The target is the flagellar export chaperone FliS from a Dehalococcoidia bacterium.

Target sequence: MSADLTKGLELIRRLYRRADGLMAKAEAALEGGDVEGARPPLFKAQEVISELLKALDFKKGGELAENLRRLYIFVWERLVQAGLTADAAALADARKVWAGLQAAWEEVDA

Starting minibinder sequence: MDEEEAKDFLKAFIRALRKGNKALKRYGNGDLGGESEEEMEELEKIAEAIEEIVKDYKKLAKKILE

Modelled complex:
Amino acid sequence: MSADLTKGLELIRRLYRRADGLMAKAEAALEGGDVEGARPPLFKAQEVISELLKALDFKKGGELAENLRRLYIFVWERLVQAGLTADAAALADARKVWAGLQAAWEEVDA
Amino acid sequence: MDEEEAKDFLKAFIRALRKGNKALKRYGNGDLGGESEEEMEELEKIAEAIEEIVKDYKKLAKKILE
């Protein structure tokens, strides 16, 4: 595996950690009853996921990219719901799927 | 899509990524592992898809992480 691929994988993991950290901040705010404090990190997490989605090239990424797109949409929709209605369960759903994606990328050895 | 469908897609994604990782390691180690020609073609396509996603996200990382 090339050094270029290794560096790219590390950047993916950092991107995913950025989104996870934002979701964790929102979750902590909701647990503390701070609905307004949850919304800025939720919005930022939605923006990160939207950018990840926009960057995918489905012509070259094939079914793997398509599966990833569907998962991003699910997570994004659950984050929207969490912000609109202070729905901690929707946020938990999003975080569970996100954690699965993170773990999958961690398994790829460069 | 609902939560159960999302779990199915997640399982499929994880399975595909593991296959691609095996292919990436095979190229690095020279280990064929006894796969059929059909299995090798599938693994190569998945490994290529991983490389393309990585390439797409390298550009994005400069924007988001900096």

All structures and effects described here are predictions from a structural model, plausible but not verified by measurement.

## Variant 1: L10K

Relative to the starting sequence, L10K weakens the predicted association with the target. The binder's Leu10, in helix 1, rests against target Leu71, Gly100 and Leu101, whereas lysine only grazes this area. A charged side chain probably suits the nonpolar patch poorly. Leucine stays.

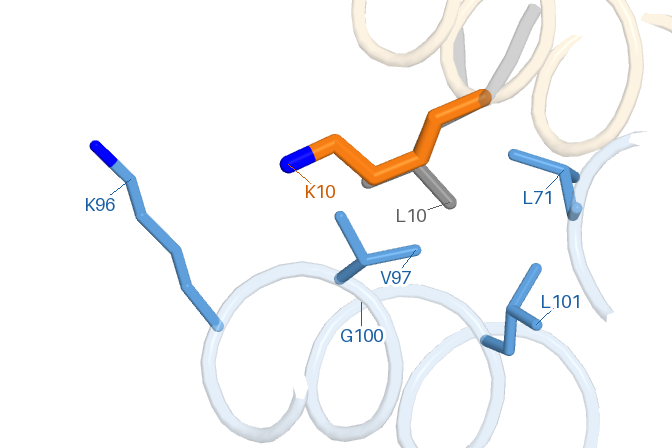
L10K near target Leu71, Gly100 and Leu101, with the old side chain gray, the new one orange and target residues blue. Here and below, any dashes link polar atoms that lie close in one sampled model; the description keeps to bonds found in a majority of the models.

## Variant 2: L17A/Y57H

Variant L17A/Y57H is predicted to be strongly affinity-lowering compared with the parent sequence, the best design so far. In the parent, Leu17 meets target Ala104, Trp105 and Val108, while Tyr57 in helix 2 lies against target Ile12 and Leu56 and hydrogen-bonds to Tyr72 and the Leu52 backbone. The variant cannot be placed reliably on the target, so the cause is unresolved. Neither mutation is kept.

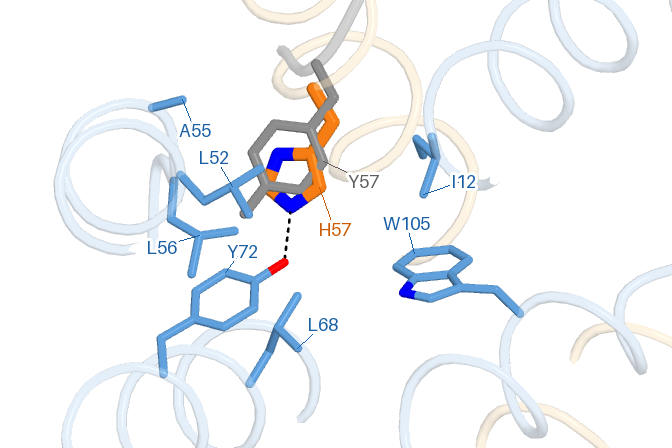
Y57H among target Ile12, Leu52, Leu56 and Tyr72.

## Variant 3: M1Y/L24V/D56K

The binder with M1Y/L24V/D56K is expected to underperform the parent sequence and is dropped. At its N-terminus, Tyr1 trades target Phe74 for Ile73 and a hydrogen bond to Arg78. The shorter Val24 hardly reaches target Leu5, and Lys56 loses aspartate's hydrogen bond to the target's Asp57 backbone. Any of these changes could contribute.

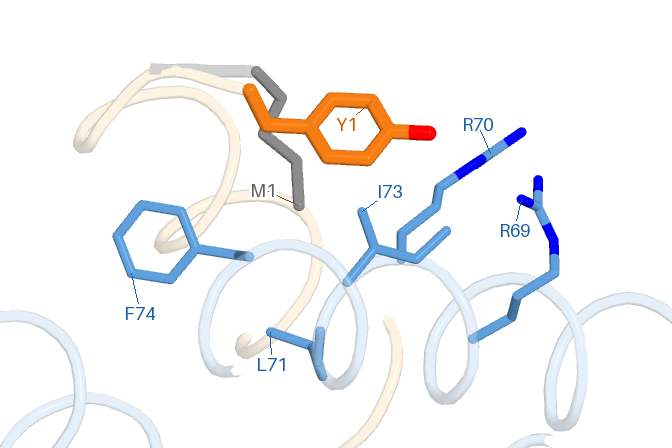
M1Y beside target Arg70, Ile73 and Phe74.

## Variant 4: K58G

Relative to the parent sequence, K58G strengthens the modelled association and is carried forward. Lys58 in binder helix 2 forms a salt bridge with target Asp4 and leans on Gly8 and Leu11; glycine makes little contact. These losses do not explain the gain, though a long side chain may be awkward so close to the target helix.

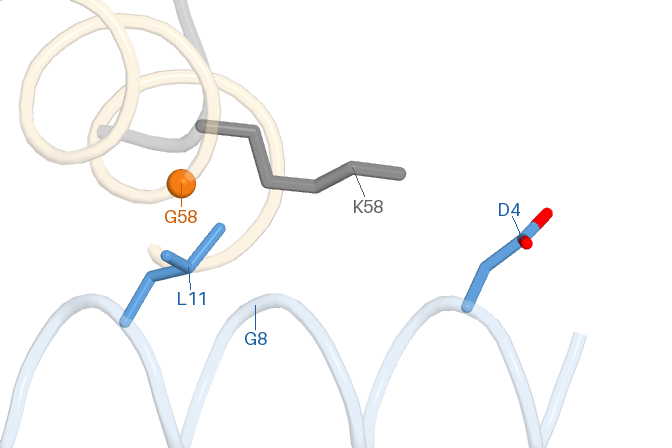
K58G opposite target Asp4, Gly8 and Leu11.

## Variant 5: E48I/D56R/Y57H

Variant E48I/D56R/Y57H is computed to be affinity-enhancing and becomes the parent sequence. Arg56 removes a negative charge beside target Asp57, plausibly relieving repulsion, and hydrogen-bonds to the target's Ala55 backbone. Like tyrosine, His57 contacts target Ile12, Leu52 and Leu56 and hydrogen-bonds to Tyr72. Binder position 48 makes no lasting contact either way. The individual contributions cannot be separated.

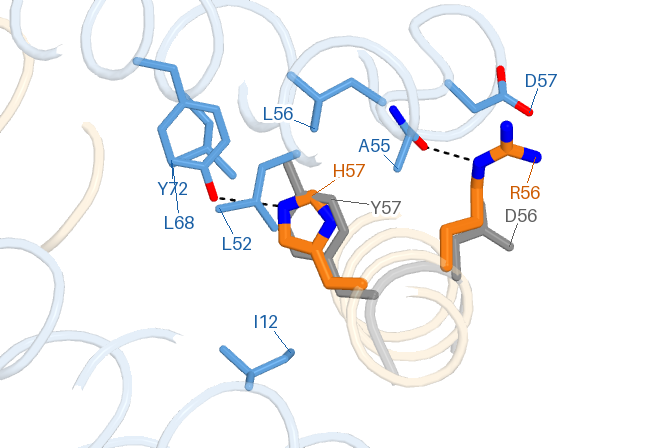
Y57H and D56R with target Leu52, Ala55, Asp57 and Tyr72.

## Variant 6: L10M/F13W/L65Y

The binder with L10M/F13W/L65Y is predicted to fall far below the parent sequence and is discarded. The parent's Phe13 nestles among target Leu64, Leu68, Leu101 and Trp105, its Leu10 lies alongside, and its Leu65 meets target Arg14, Leu15 and Arg18. Tryptophan may be too bulky for the pocket, but the variant yields no dependable complex to inspect.

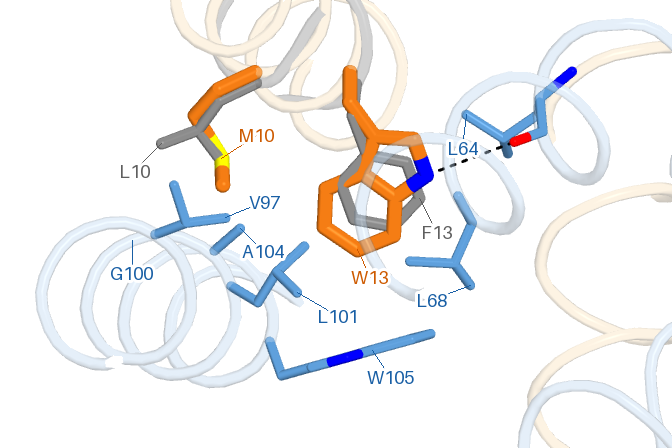
F13W and L10M with target Leu64, Leu68, Leu101 and Trp105.

## Variant 7: F9S

F9S leaves the predicted association about where the parent sequence has it. Phe9 in binder helix 1 touches target Arg70 and Leu71, and serine retains only Leu71. The aromatic ring therefore seems dispensable, but without a gain the mutation is not adopted.

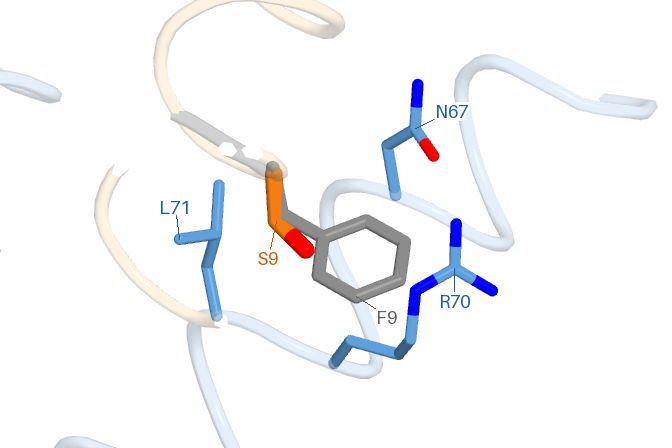
F9S near target Asn67, Arg70 and Leu71.

## Variant 8: L10V/L65Y

Variant L10V/L65Y is modelled as strongly affinity-lowering and is set aside. Val10 no longer reaches target Leu101. Near the binder's C-terminus, Tyr65 hydrogen-bonds to the target's Arg14 backbone but gives up leucine's contacts with target Leu15 and Arg18. The new bond apparently cannot repay the packing lost at these sites.

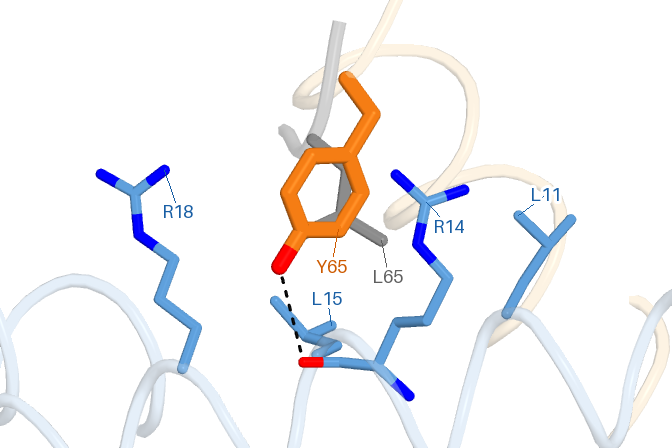
L65Y beside target Arg14, Leu15 and Arg18.

## Variant 9: A61I

The binder with A61I is expected to bind far more weakly than the parent sequence. Its Ala61, in helix 2, fits against target Leu11 and Leu15. Isoleucine also reaches target Ile12 and Leu52, but the binder shifts and loses distant contacts with target Gly61 and Ala104. The branched side chain probably acts as a wedge, so alanine stays.

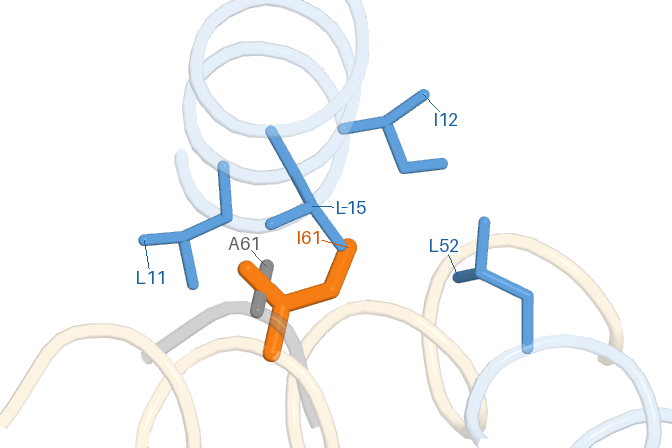
A61I among target Leu11, Ile12, Leu15 and Leu52.

## Variant 10: L10A/I14A/K25Q

Relative to the parent sequence, L10A/I14A/K25Q does not appreciably alter the computed association and is not retained. Ala10 loses target Leu101 and Gln25 loses the salt bridge to target Asp109, while Ala14 settles against target Ala104. Either these helix 1 changes matter little or they offset one another.

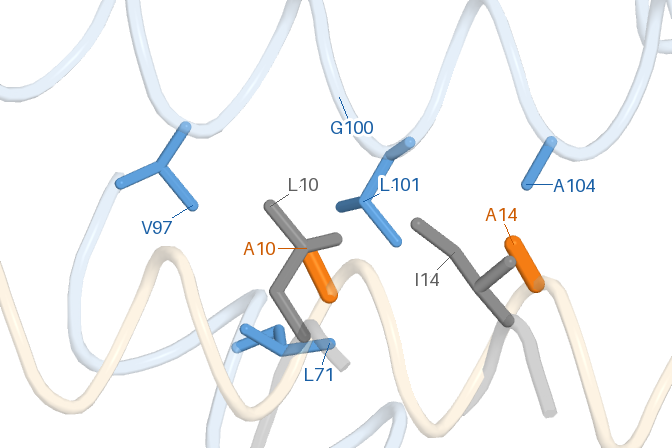
L10A and I14A facing target Leu71, Gly100, Leu101 and Ala104.

## Variant 11: L17F/R56N

Variant L17F/R56N is predicted to lower affinity sharply and is rejected. Phe17 touches the same target residues as leucine, but the binder's Phe13 loses target Trp105, which suggests crowding. Asn56, shorter than arginine, forfeits the hydrogen bond to target Ala55 and only brushes Asp57. Either mutation could be responsible.

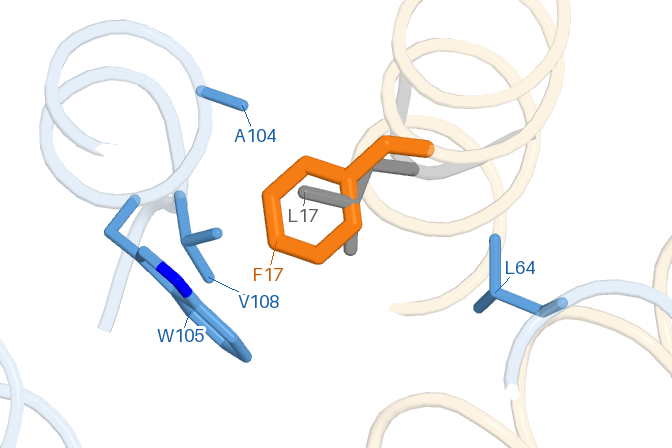
L17F against target Ala104, Trp105 and Val108.

## Variant 12: F13M/N21V/L65V

The binder with F13M/N21V/L65V is modelled as greatly underperforming the parent sequence, which stands. Met13 keeps target Leu64, Leu68 and Trp105 but loses Asn67, Leu71, Leu101 and Ala104, suggesting that a flexible chain fills the pocket less well than a ring. However, Val21 also gives up hydrogen bonds to the target backbone, and Val65 loses target Arg18.

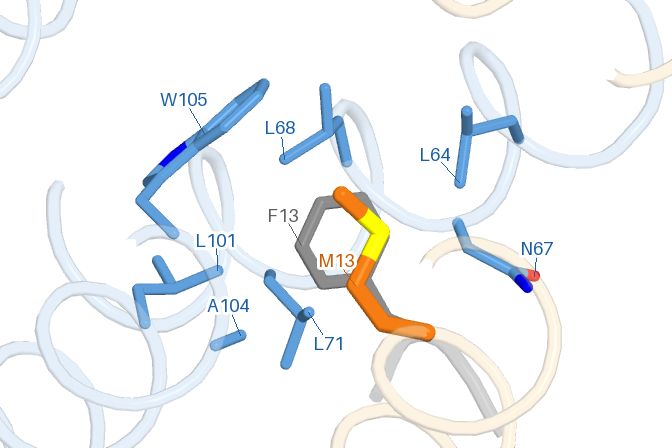
F13M surrounded by target Leu64, Leu68, Leu71, Leu101 and Trp105.

## Variant 13: A61Y/I64S

Compared with the parent sequence, A61Y/I64S greatly weakens the predicted association and is dropped. Tyr61 extends to target Arg14, Ser64 loses isoleucine's contact with target Leu15, and the binder's Leu65 parts from both. Added bulk and lost hydrophobic surface may together loosen the end of helix 2.

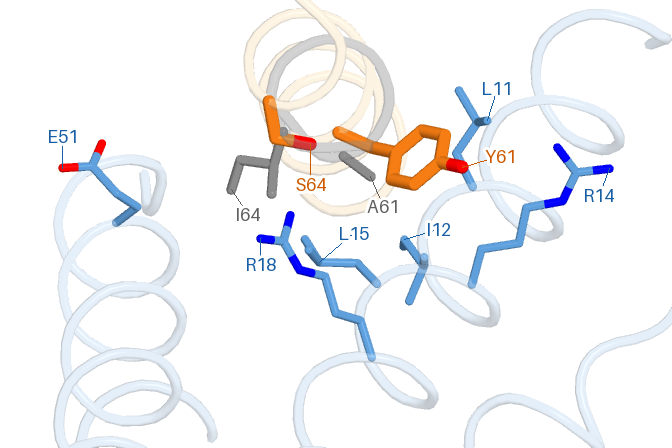
A61Y and I64S near target Leu11, Arg14, Leu15 and Arg18.

## Variant 14: N21V/E66Q

Variant N21V/E66Q is expected to enhance affinity, and both mutations are kept. Val21 in helix 1 loses asparagine's hydrogen bonds to the backbone of target Glu107 and Asp109 but stays against Val108, where a nonpolar partner may fit better. Binder residue 66 has no persistent contact, although removing its charge could matter. N21V now seems an unlikely cause of the loss in variant 12.

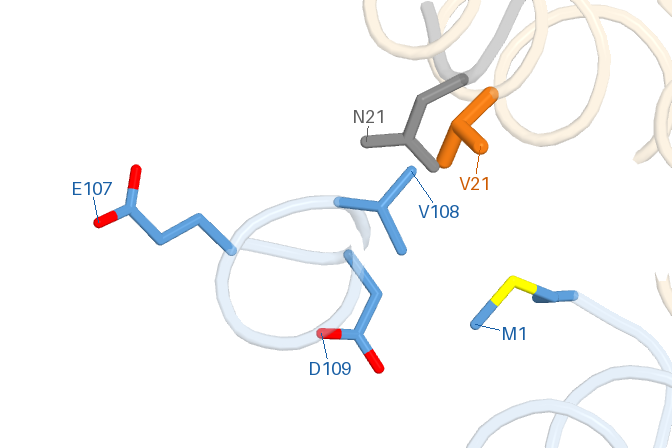
N21V beside target Glu107, Val108 and Asp109.

## Variant 15: L10E/I64Y/L65V

The binder with L10E/I64Y/L65V trails the parent sequence by a wide margin in predicted binding and is discarded. Glu10 loses target Leu101 and, like lysine earlier, brings charge to a nonpolar patch. Val65 loses packing against target Arg18. New hydrogen bonds, including those from Tyr64 to target Glu47 and Arg18, do not rescue the combination.

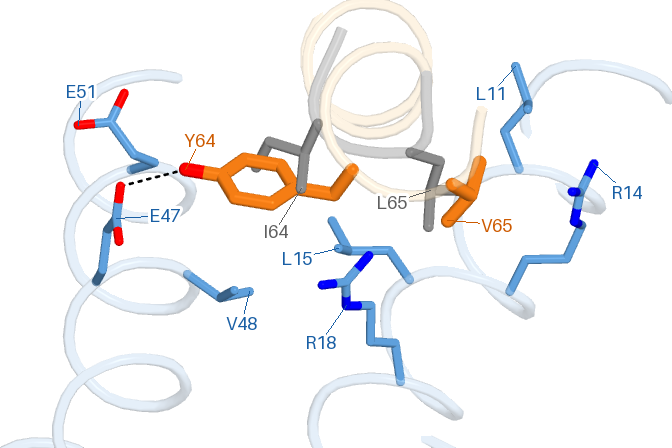
I64Y and L65V with target Arg14, Leu15, Arg18 and Glu47.

## Variant 16: A16Q/L17A/R18K

Relative to the parent sequence, A16Q/L17A/R18K strengthens the computed association and is carried forward. Gln16 adds a hydrogen bond to target Asn67, and Lys18 preserves the salt bridge to target Glu107 while touching Val108. Ala17 sheds most of leucine's packing, yet the binder's Phe13 regains target Ala104. Both mutations of variant 2 have now appeared in improved designs, so their effects probably depend on the surrounding sequence.

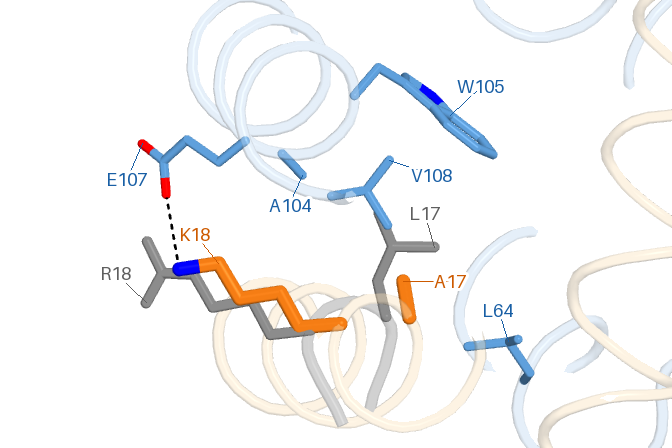
L17A and R18K near target Ala104, Trp105, Glu107 and Val108.

## Variant 17: A49H/V54Y/G58L

Variant A49H/V54Y/G58L is predicted to be strongly affinity-lowering and is not kept. Each mutation enlarges a side chain on binder helix 2. His49 loses target Leu64, Tyr54 loses target Trp105, and Leu58 presses on target Gly8 and Leu11, as lysine did. This face probably lies too close to the target to accept so much bulk.

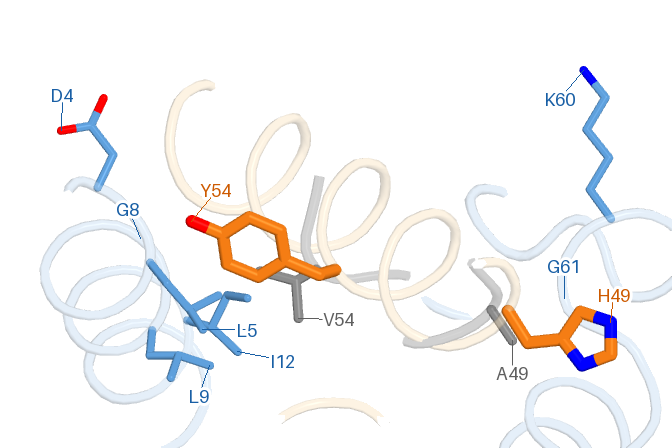
V54Y and A49H with target Leu5, Gly8, Ile12 and Gly61.

## Variant 18: E3D/K7R/A12Y

The binder with E3D/K7R/A12Y roughly matches the parent sequence in modelled affinity, and the parent stays. In helix 1, Asp3 loses a salt bridge to target Lys96, while Arg7 remains a positive charge near that lysine. Tyr12 gains a hydrogen bond to target Glu63 and rests on Asn67. The gains and losses may cancel.

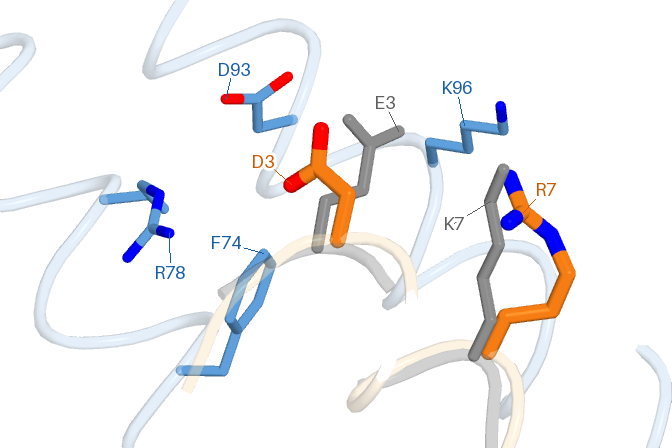
E3D and K7R near target Asp93 and Lys96.

## Variant 19: F13P/Q16I/R56N

Against the parent sequence, F13P/Q16I/R56N severely weakens the predicted association and is rejected. Pro13 touches only target Asn67 and Leu71, vacating the hydrophobic pocket, and may distort helix 1 because proline lacks a backbone NH. Ile16 and Asn56 also lose the hydrogen bonds to target Asn67 and Ala55, respectively.

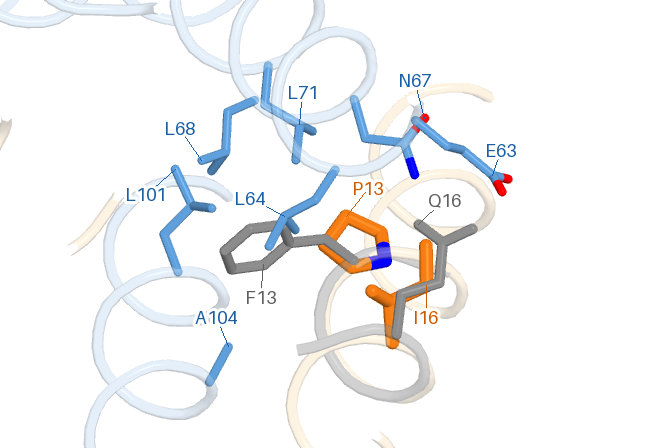
F13P and Q16I with target Glu63, Leu64, Asn67 and Leu71.

## The final design

The best design is variant 16, which carries A16Q/L17A/R18K/N21V/E48I/D56R/Y57H/K58G/E66Q and is predicted to bind far better than the starting sequence.

Final sequence: MDEEEAKDFLKAFIRQAKKGVKALKRYGNGDLGGESEEEMEELEKIAIAIEEIVKRHGKLAKKILQ

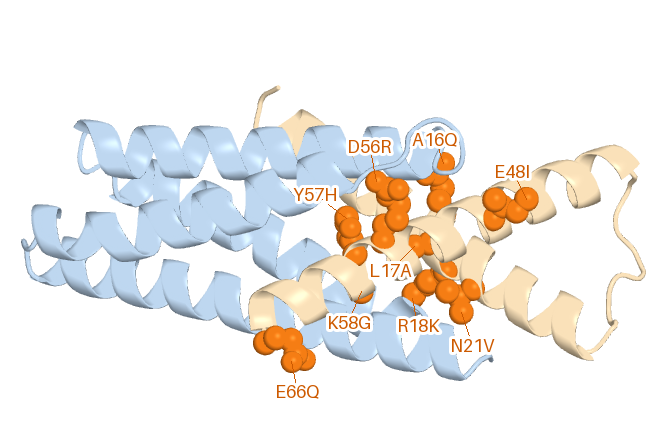
The final complex, with the target pale blue, the binder pale orange and side chains that differ from the start as orange spheres.

## What this target wants from a binder

The predictions favor closely fitted hydrophobic faces on both binder helices, although most preferences are inferred from combined mutations. On helix 1, they favor Phe13 in the pocket formed by target Leu64, Leu68, Leu101 and Trp105, an uncharged residue such as leucine at position 10, and Val21 against target Val108. At the rim, Gln16 and Lys18 offer polar partners for target Asn67 and Glu107. Binder position 9 tolerates a small residue, as does position 17 in a suitable context.

On helix 2, they favor compact residues where the target comes close: Ala49, Val54, Gly58 and Ala61. Position 57 suits a ring that can hydrogen-bond to target Tyr72, and position 56 suits arginine beside target Ala55 and Asp57. The aliphatic Ile64 and Leu65 cover target Leu15.

The predictions disfavor charge at binder position 10, replacing Phe13, shortening Arg56 to asparagine, enlarging the compact helix 2 residues and disturbing the packing of Ile64 and Leu65. Extra contacts seem to offer little when they compromise the fit elsewhere.